The target is a protein containing a HicB-like antitoxin domain, from a toxin-antitoxin system. Its binding site spans strands, loops and a helical surface, and mixes hydrophobic patches with many acidic side chains.

Target sequence: MRKIKITAELIPAEEGGYVVYCPELDITTEGETIAEAIEMLKDAAKGYIEVVGIENIPHFSEKIVKEELELVVNG

Starting antibody Fv: VH: QVQLVQSGAEVKKPGASVKVSCKASGYLFEYHFIHWVRQAPGQGLEWMGYISPYSGRAKYNEKFKGKATMTSDTSASTAYMELSSLRSDDTAVYYCAREGRRRLTLDYWGQGTTVTVSS VL: DIVMTQSPSTLSASVGDRVTITCKASQSIDNKLAWYQQKPGKAPKLLISDASSLQSGVPSRFSGSGSGTEFTLTISSLQPDDFATYFCQQYRNRTLTFGQGTKLEIK

Predicted complex (target, then binder):
């Protein structure tokens, strides 16, 4: 299991609700409340990481030293 | 290799409706907003609104509320915009564009769909 | 809405010239300004974001500057491929607005 930190940038939309952006993953989504927008982003981020693979995301792949790793990943 | 491909030109009579499609490829469709921008003949660019494919919700420029309806189909990686009650001043090129890494900048655009409304 | 006003509306220039296009916002937009290039019959192409950050693949002869209400796009040495219409766009808020465009013509 690996814990990662991501950022939720929340912007009130002029017509109500919130747009949320994650700069680490380049994901944009929205929700009607701050809580909904955060949950929407967390759900989208998990799906994105599962599809792309964490090692292929530039923000999390800045390590210079390369090693073979065994990862325990819980869904 | 991001690409947005729009449906072909349309000729309509006043009072009709039209639905323009925008098929995305080369990226994960649901994680980026799709915007719609129009350009009337000889005119500049006018922002119409956007849709979040992940949530399925759209937000509209106030000018186009009641005129435009934006939807998406994530399984087809396709965004749609329907224009209702067409008038001759709806004649324009309609673009879809992807919101990119810089929020609210439009980094990839479809080729445009010409909608002509004439009697 | 934040009104974006470009000047000039039309600019005639020769290959090799240094040209400057100005965009003025009706209120401060900090650095939340983008520049687009559009050739006849084609979609706009993003050139610059955040007033001065060049999009990948855009030639270095393009540069942008400004903040607040006044912004410029500069082409240091005009090439034949640069004759097009240029639009600025503000994104200080989610109600996006564009300038009316500046047509750059060959003299």
């Amino acid at each position: 299991m690996r814990k990662i930190k991501i950022t939720a940038e929340l912007i009130p939309a002029e017509e109500g609700g919130y747009v949320v952006y994650c700069p680490e993953l380049d994901i944009t989504t929205e929700g009607e409340t701050i809580a909904e927008a955060i949950e929407m982003l967390k759900d989208a981020a998990k799906g994105y990481i599962e599809v792309v693979g964490i090692e292929n995301i530039p923000h999390f792949s800045e390590k210079i030293v390369k090693e073979e790793l065994e990862l325990v990943v819980n869904g | 290799q991001v690409q947005l491909v729009q449906s072909g030109a349309e000729v309509k009579k006043p009072g009709a409706s039209v639905k323009v499609s925008c098929k995305a490829s080369g990226y994960l469709f649901e994680y980026h907003f799709i915007h719609w921008v129009r350009q009337a003949p000889g005119q500049g660019l006018e922002w119409m609104g956007y849709i979040s494919p992940y949530s399925g919700r759209a937000k509209y420029n106030e000018k186009f509320k009641g005129k435009a309806t934006m939807t998406s189909d994530t399984s087809a990686s396709t965004a749609y915009m329907e224009l209702s009650s067409l008038r001759s001043d709806d004649t324009a090129v309609y673009y879809c564009a992807r919101e990119g890494r810089r929020r609210l900048t439009l980094d990839y655009w479809g080729q445009g769909t010409t909608v002509t409304v004439s009697s | 809405d934040i009104v974006m006003t470009q000047s000039p509306s039309t600019l005639s220039a020769s290959v090799g010239d240094r040209v400057t296009i100005t965009c003025k916002a009706s209120q401060s937009i900090d650095n939340k300004l983008a520049w687009y290039q559009q050739k006849p019959g084609k979609a706009p192409k993003l050139l610059i974001s955040d007033a001065s950050s060049l999009q990948s693949g855009v030639p270095s002869r393009f540069s942008g500057s400004g903040s607040g209400t006044e912004f410029t796009l500069t082409i240091s040495s005009l090439q034949p491929d640069d004759f097009a219409t240029y639009f600025c766009q503000q994104y200080r808020n989610r109600t996006l607005t564009f300038g009316q465009g500046t047509k750059l013509e060959i003299k």

All structures here are computed, and calculation rather than experiment decides whether an edit strengthens binding, weakens it or leaves it alone. Antibody residues are marked heavy or light and numbered sequentially along each chain; unmarked residues belong to the target. Each design is built on and compared with the baseline, the best design so far.

## Design 1: heavy F33L

Heavy F33, in CDR-H1, rests against V19, T28 and T29 on the target's strands. The calculation is indifferent to leucine here, and the start remains the baseline. Leucine keeps V19 and T28 but loses T29, suggesting that a smaller hydrophobic group covers what matters.

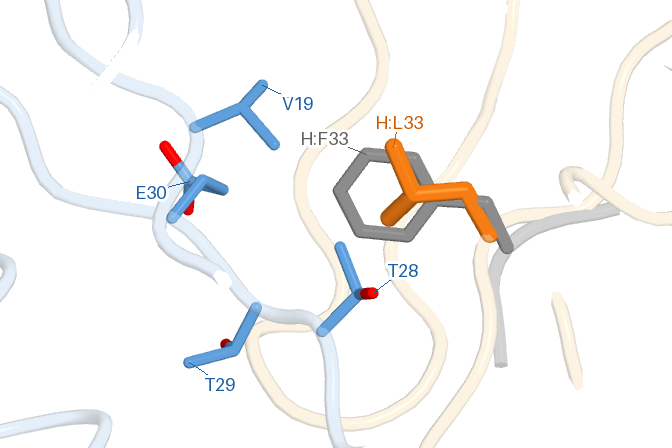
Heavy F33L near V19, T28, T29 and E30, with the old side chain gray, the new one orange and target residues blue. Only one of the repeated predictions is pictured each time, with dashes for its possible hydrogen bonds; a bond that most other predictions lack is treated as absent in the text.

## Design 2: heavy Y54L

In CDR-H2, heavy Y54 lies against helical M40 and A44 and hydrogen-bonds to D43. Leucine is disfavored by the calculation. No reliable pose emerges, but losing both the broad ring and its hydrogen-bonding hydroxyl is a likely cause.

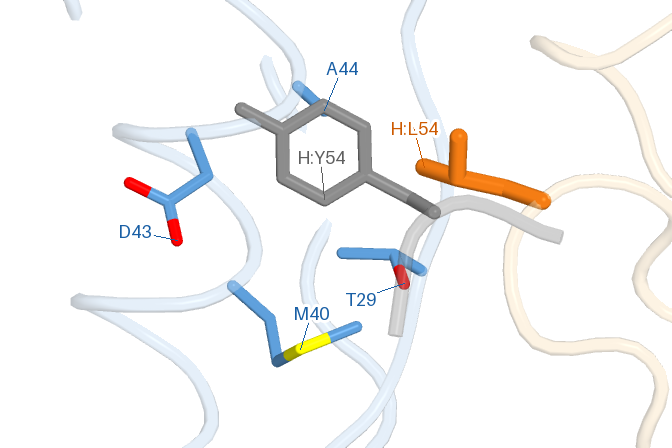
Heavy Y54L beside T29, M40, D43 and A44.

## Design 3: heavy Y31F + heavy F33M + heavy R57T

Heavy Y31 contacts I27, A44 and Y48 and hydrogen-bonds to the backbones of T28 and Y48. Heavy F33 covers the V19 patch, while heavy R57 forms salt bridges with E30, E32 and E36. The calculation disfavors the combination, leaving its pose uncertain. Threonine cannot replace those salt bridges, a plausible cost, though no edit is isolated.

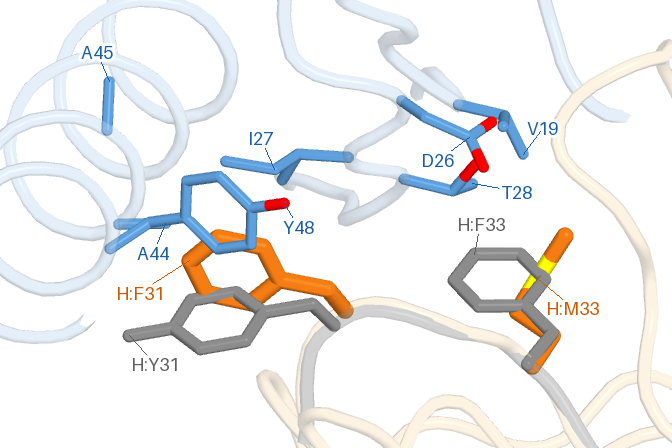
Heavy Y31F + heavy F33M, overlaid on the baseline pose near V19, I27, T28, A44 and Y48.

## Design 4: light N93L

Light N93, in CDR-L3, touches E14 and hydrogen-bonds to it. Leucine is neither favored nor disfavored, and is not kept. It stays against E14 without the hydrogen bond, so that bond seems dispensable.

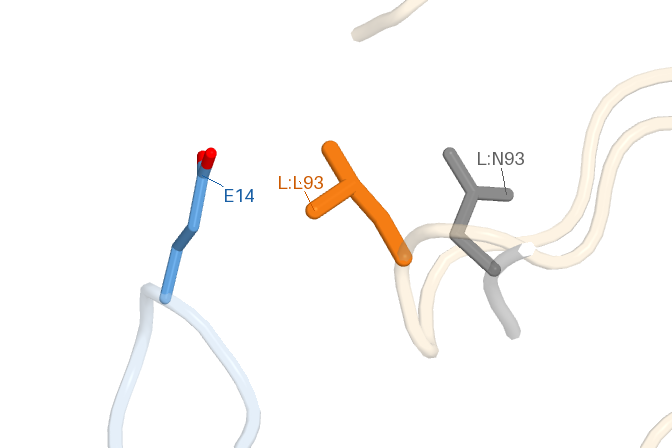
Light N93L next to E14.

## Design 5: heavy S55Y

The small heavy S55 sits against E30, sharing a hydrogen bond with it. Tyrosine is disfavored. Its contacts cannot be assigned reliably, but the ring may crowd this spot while carrying the hydroxyl too far out to preserve the bond.

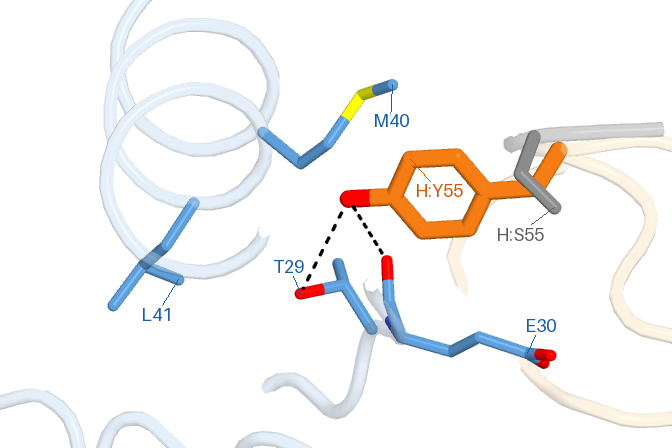
Heavy S55Y among T29, E30, M40 and L41.

## Design 6: heavy H32R + heavy R57S + light R94N

Heavy H32 grazes D26, heavy R57 pairs with the glutamates around E30, and light R94 leans on V19. Together, the edits are disfavored by the calculation, with no dependable pose. As in design 3, removing heavy R57 from its acidic cluster is a suspect, but either other edit could contribute.

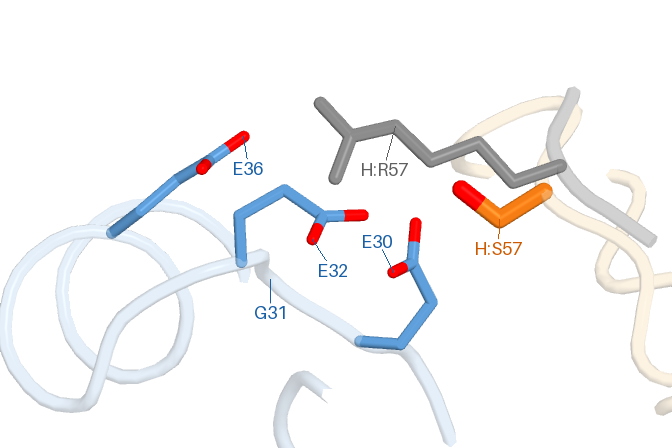
Heavy R57S, overlaid on the baseline pose near E30, G31, E32 and E36.

## Design 7: heavy Y54E

This edit puts an acid in place of heavy Y54, the ring that meets M40, D43 and A44. The calculation disfavors it. The pose is unresolved, though glutamate might repel D43 and would suit the nonpolar neighbors poorly. Taken with leucine's result, this suggests that tyrosine's mix of ring and hydroxyl matters.

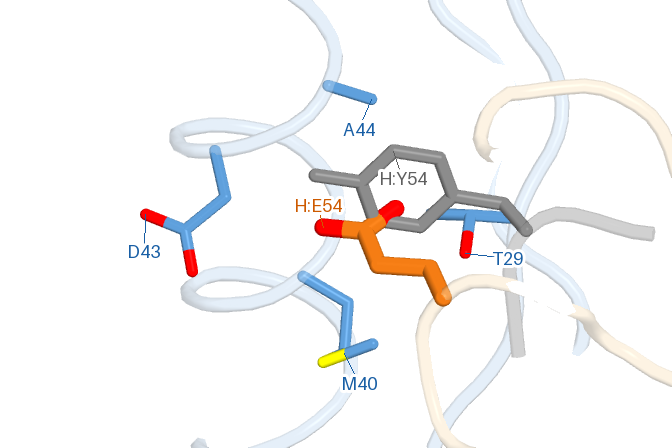
Heavy Y54E beside T29, M40, D43 and A44.

## Design 8: heavy R101Y

Heavy R101, in CDR-H3, lies along D26 and forms a salt bridge with it. The tyrosine variant is disfavored and cannot be placed with confidence. A neutral ring probably fails to make up for the lost charge pair.

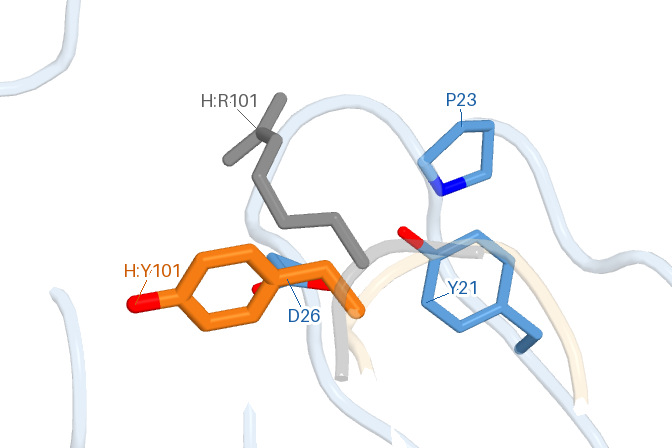
Heavy R101Y, overlaid on the baseline pose near Y21, P23 and D26.

## Design 9: light N93R

Arginine replaces light N93, a hydrogen-bond partner of E14. The calculation disfavors this edit and yields no trustworthy pose. The contacts do not explain why, since arginine could in principle pair with E14. A nearby acid is no guarantee that a positive charge helps.

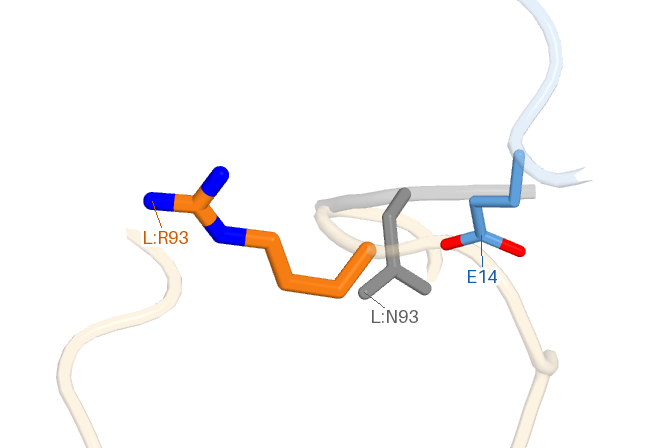
Light N93R, overlaid on the baseline pose next to E14.

## Design 10: heavy R103V

Heavy R103 makes a salt bridge with E9 and touches I11 and Y21. Valine comes out about level, so the baseline is still the start. It retains I11 and Y21 without the bridge. Elsewhere, heavy H32 gains a hydrogen bond to the D26 backbone, and light N93 loses its bond to E14. The E9 pairing appears inessential.

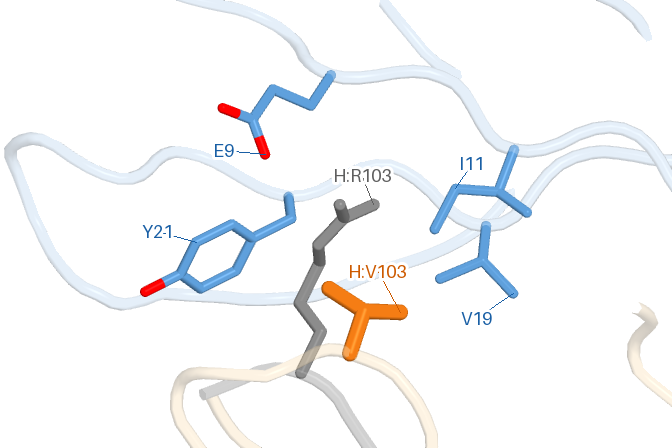
Heavy R103V among E9, I11, V19 and Y21.

## Design 11: heavy Y31F + heavy R102G + light N93I

Heavy Y31 sits among I27, A44 and Y48, heavy R102 has no persistent target contact, and light N93 bonds to E14. This set is favored by the calculation and becomes the baseline.

Heavy F31 keeps the packing and the backbone pairing with T28, giving up the bond to the Y48 backbone. Heavy G102 brushes I11, Y21 and T28, light I93 rests on E14, and heavy H32 gains a hydrogen bond to the D26 backbone. A less polar ring and a less bulky CDR-H3 may both help, but this design cannot apportion credit.

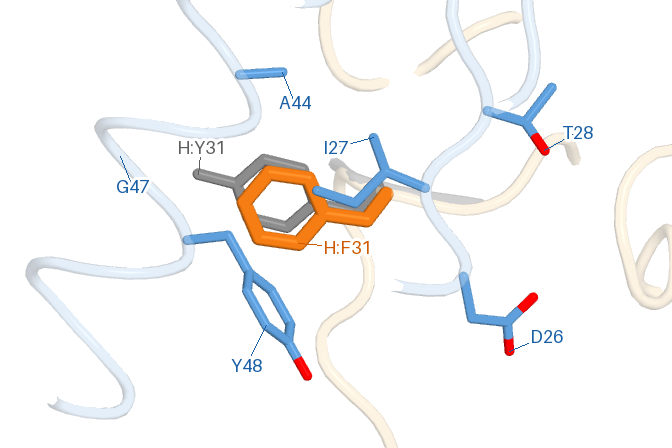
Heavy Y31F among D26, I27, T28, A44, G47 and Y48.

## Design 12: light R94L

Light R94 contacts the hydrophobic V19. Leucine in its place is strongly disfavored and is not kept. There is no reliable pose, and the old contact offers no explanation, as leucine would ordinarily suit a valine neighbor.

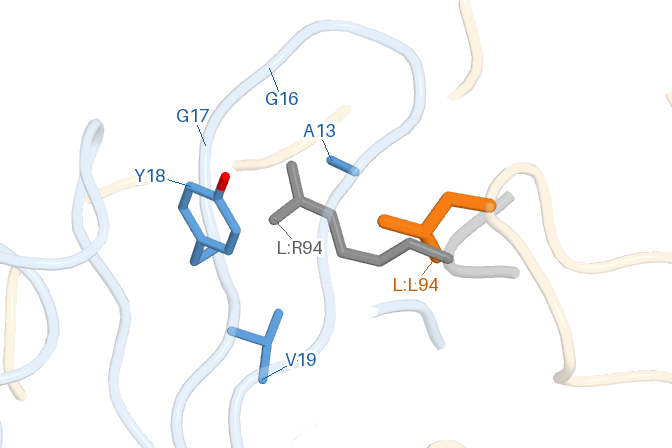
Light R94L, overlaid on the baseline pose near A13, G16, G17, Y18 and V19.

## Design 13: heavy R103G

In the current baseline, heavy R103 engages the target through its salt bridge with E9. The calculation favors glycine, which is carried forward. Glycine makes no lasting target contact, while heavy K59 gains a hydrogen bond to the G16 backbone. Since valine was neutral earlier, the benefit may come from extra room or backbone freedom more than from removing the charge.

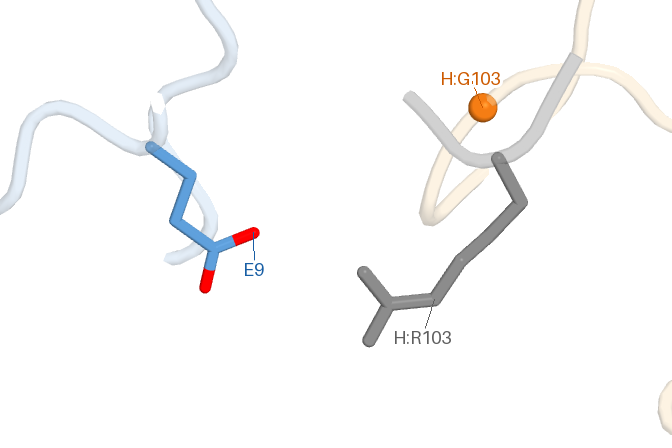
Heavy R103G near E9.

## Design 14: heavy F31Y

Heavy F31 nestles among I27, A44 and Y48, its backbone paired with that of T28. Restoring tyrosine is strongly disfavored, so phenylalanine stays. The tyrosine meets G47 and E50 instead, and heavy Y54 loses its packing against D43 and its bond to the A44 backbone. The hydroxyl seems poorly accommodated in this background, although the starting design held tyrosine in that pocket.

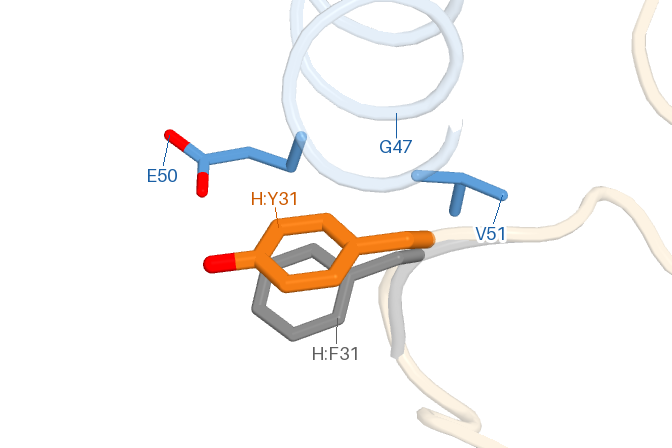
Heavy F31Y near G47, E50 and V51, with the baseline antibody overlaid on the new pose.

## Design 15: light R94L

Light R94, still against V19, is again changed to leucine, now with heavy G103 present. The edit is favored by the calculation and joins the baseline.

Light L94 touches A13 and forms backbone-to-backbone hydrogen bonds with P12 and E14. Heavy H32 gains contact with D26, heavy Y50 with V19 and heavy K59 with A13. In exchange, heavy S55 loses packing against E30, and E32 loses its packing with heavy R57 and its salt bridge with heavy K59. Only heavy R103G separates this design from design 12, so trimming CDR-H3 may let CDR-L3 settle against the target.

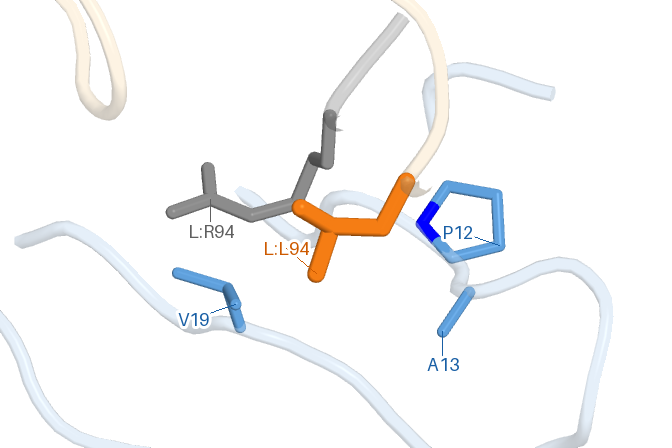
Light R94L beside P12, A13 and V19.

## Design 16: heavy F33L

Heavy F33 now touches V19, T28, T29 and E30. The calculation favors leucine, making this the baseline. Leucine keeps V19 and T28, while heavy F31 reaches G47, heavy Y50 reaches E30 and heavy S55 reaches M40. The smaller side chain may let its neighbors move closer, a benefit not evident when the same edit was made in design 1.

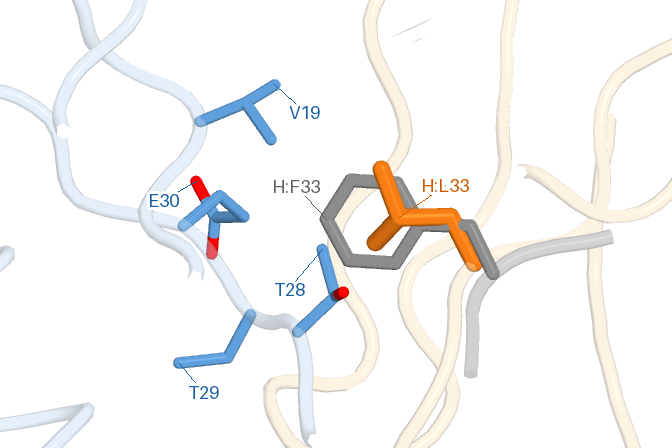
Heavy F33L near V19, T28, T29 and E30.

## The best design and what the target wants

Design 16 is the best overall and is strongly favored over the start, with a confidently predicted interface. It carries heavy Y31F + heavy F33L + heavy R102G + heavy R103G + light N93I + light R94L.

Final sequence: VH: QVQLVQSGAEVKKPGASVKVSCKASGYLFEFHLIHWVRQAPGQGLEWMGYISPYSGRAKYNEKFKGKATMTSDTSASTAYMELSSLRSDDTAVYYCAREGRGGLTLDYWGQGTTVTVSS VL: DIVMTQSPSTLSASVGDRVTITCKASQSIDNKLAWYQQKPGKAPKLLISDASSLQSGVPSRFSGSGSGTEFTLTISSLQPDDFATYFCQQYRILTLTFGQGTKLEIK

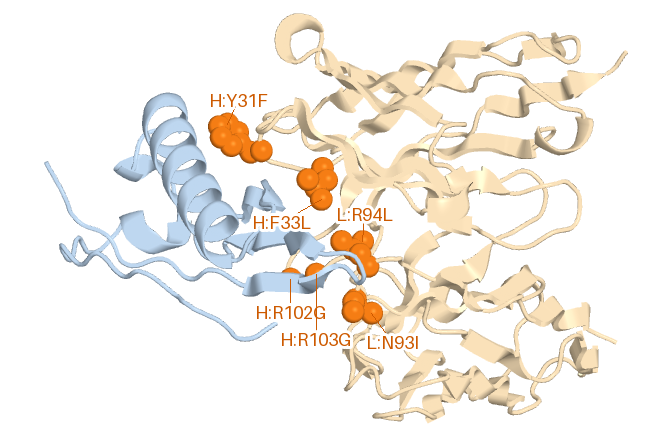
The final complex, with the target pale blue, the antibody pale orange and side chains that differ from the start as orange spheres.

The predictions favor aromatic rings against the helical surface: phenylalanine at heavy 31 among I27, A44 and Y48, and tyrosine at heavy 54, covering M40 and A44 while bonding to D43. The acidic patches appear best served by arginine at heavy 101 for D26 and a small serine at heavy 55 for E30. Arginine at heavy 57 suits E30, E32 and E36, though it was never edited alone.

Around the strands, the predictions favor less bulk: glycine at heavy 103 and, in designs that have it, leucine at light 94 and heavy 33. Glycine at heavy 102 and isoleucine at light 93 fit this arrangement, but their separate contributions are unknown.

The calculation argues against leucine or glutamate at heavy 54, tyrosine at heavy 55 or heavy 101, arginine at light 93, and restoring the hydroxyl at heavy 31. It also disfavors leucine at light 94 while heavy 103 is still arginine, so an edit's predicted value can reverse when another loop changes.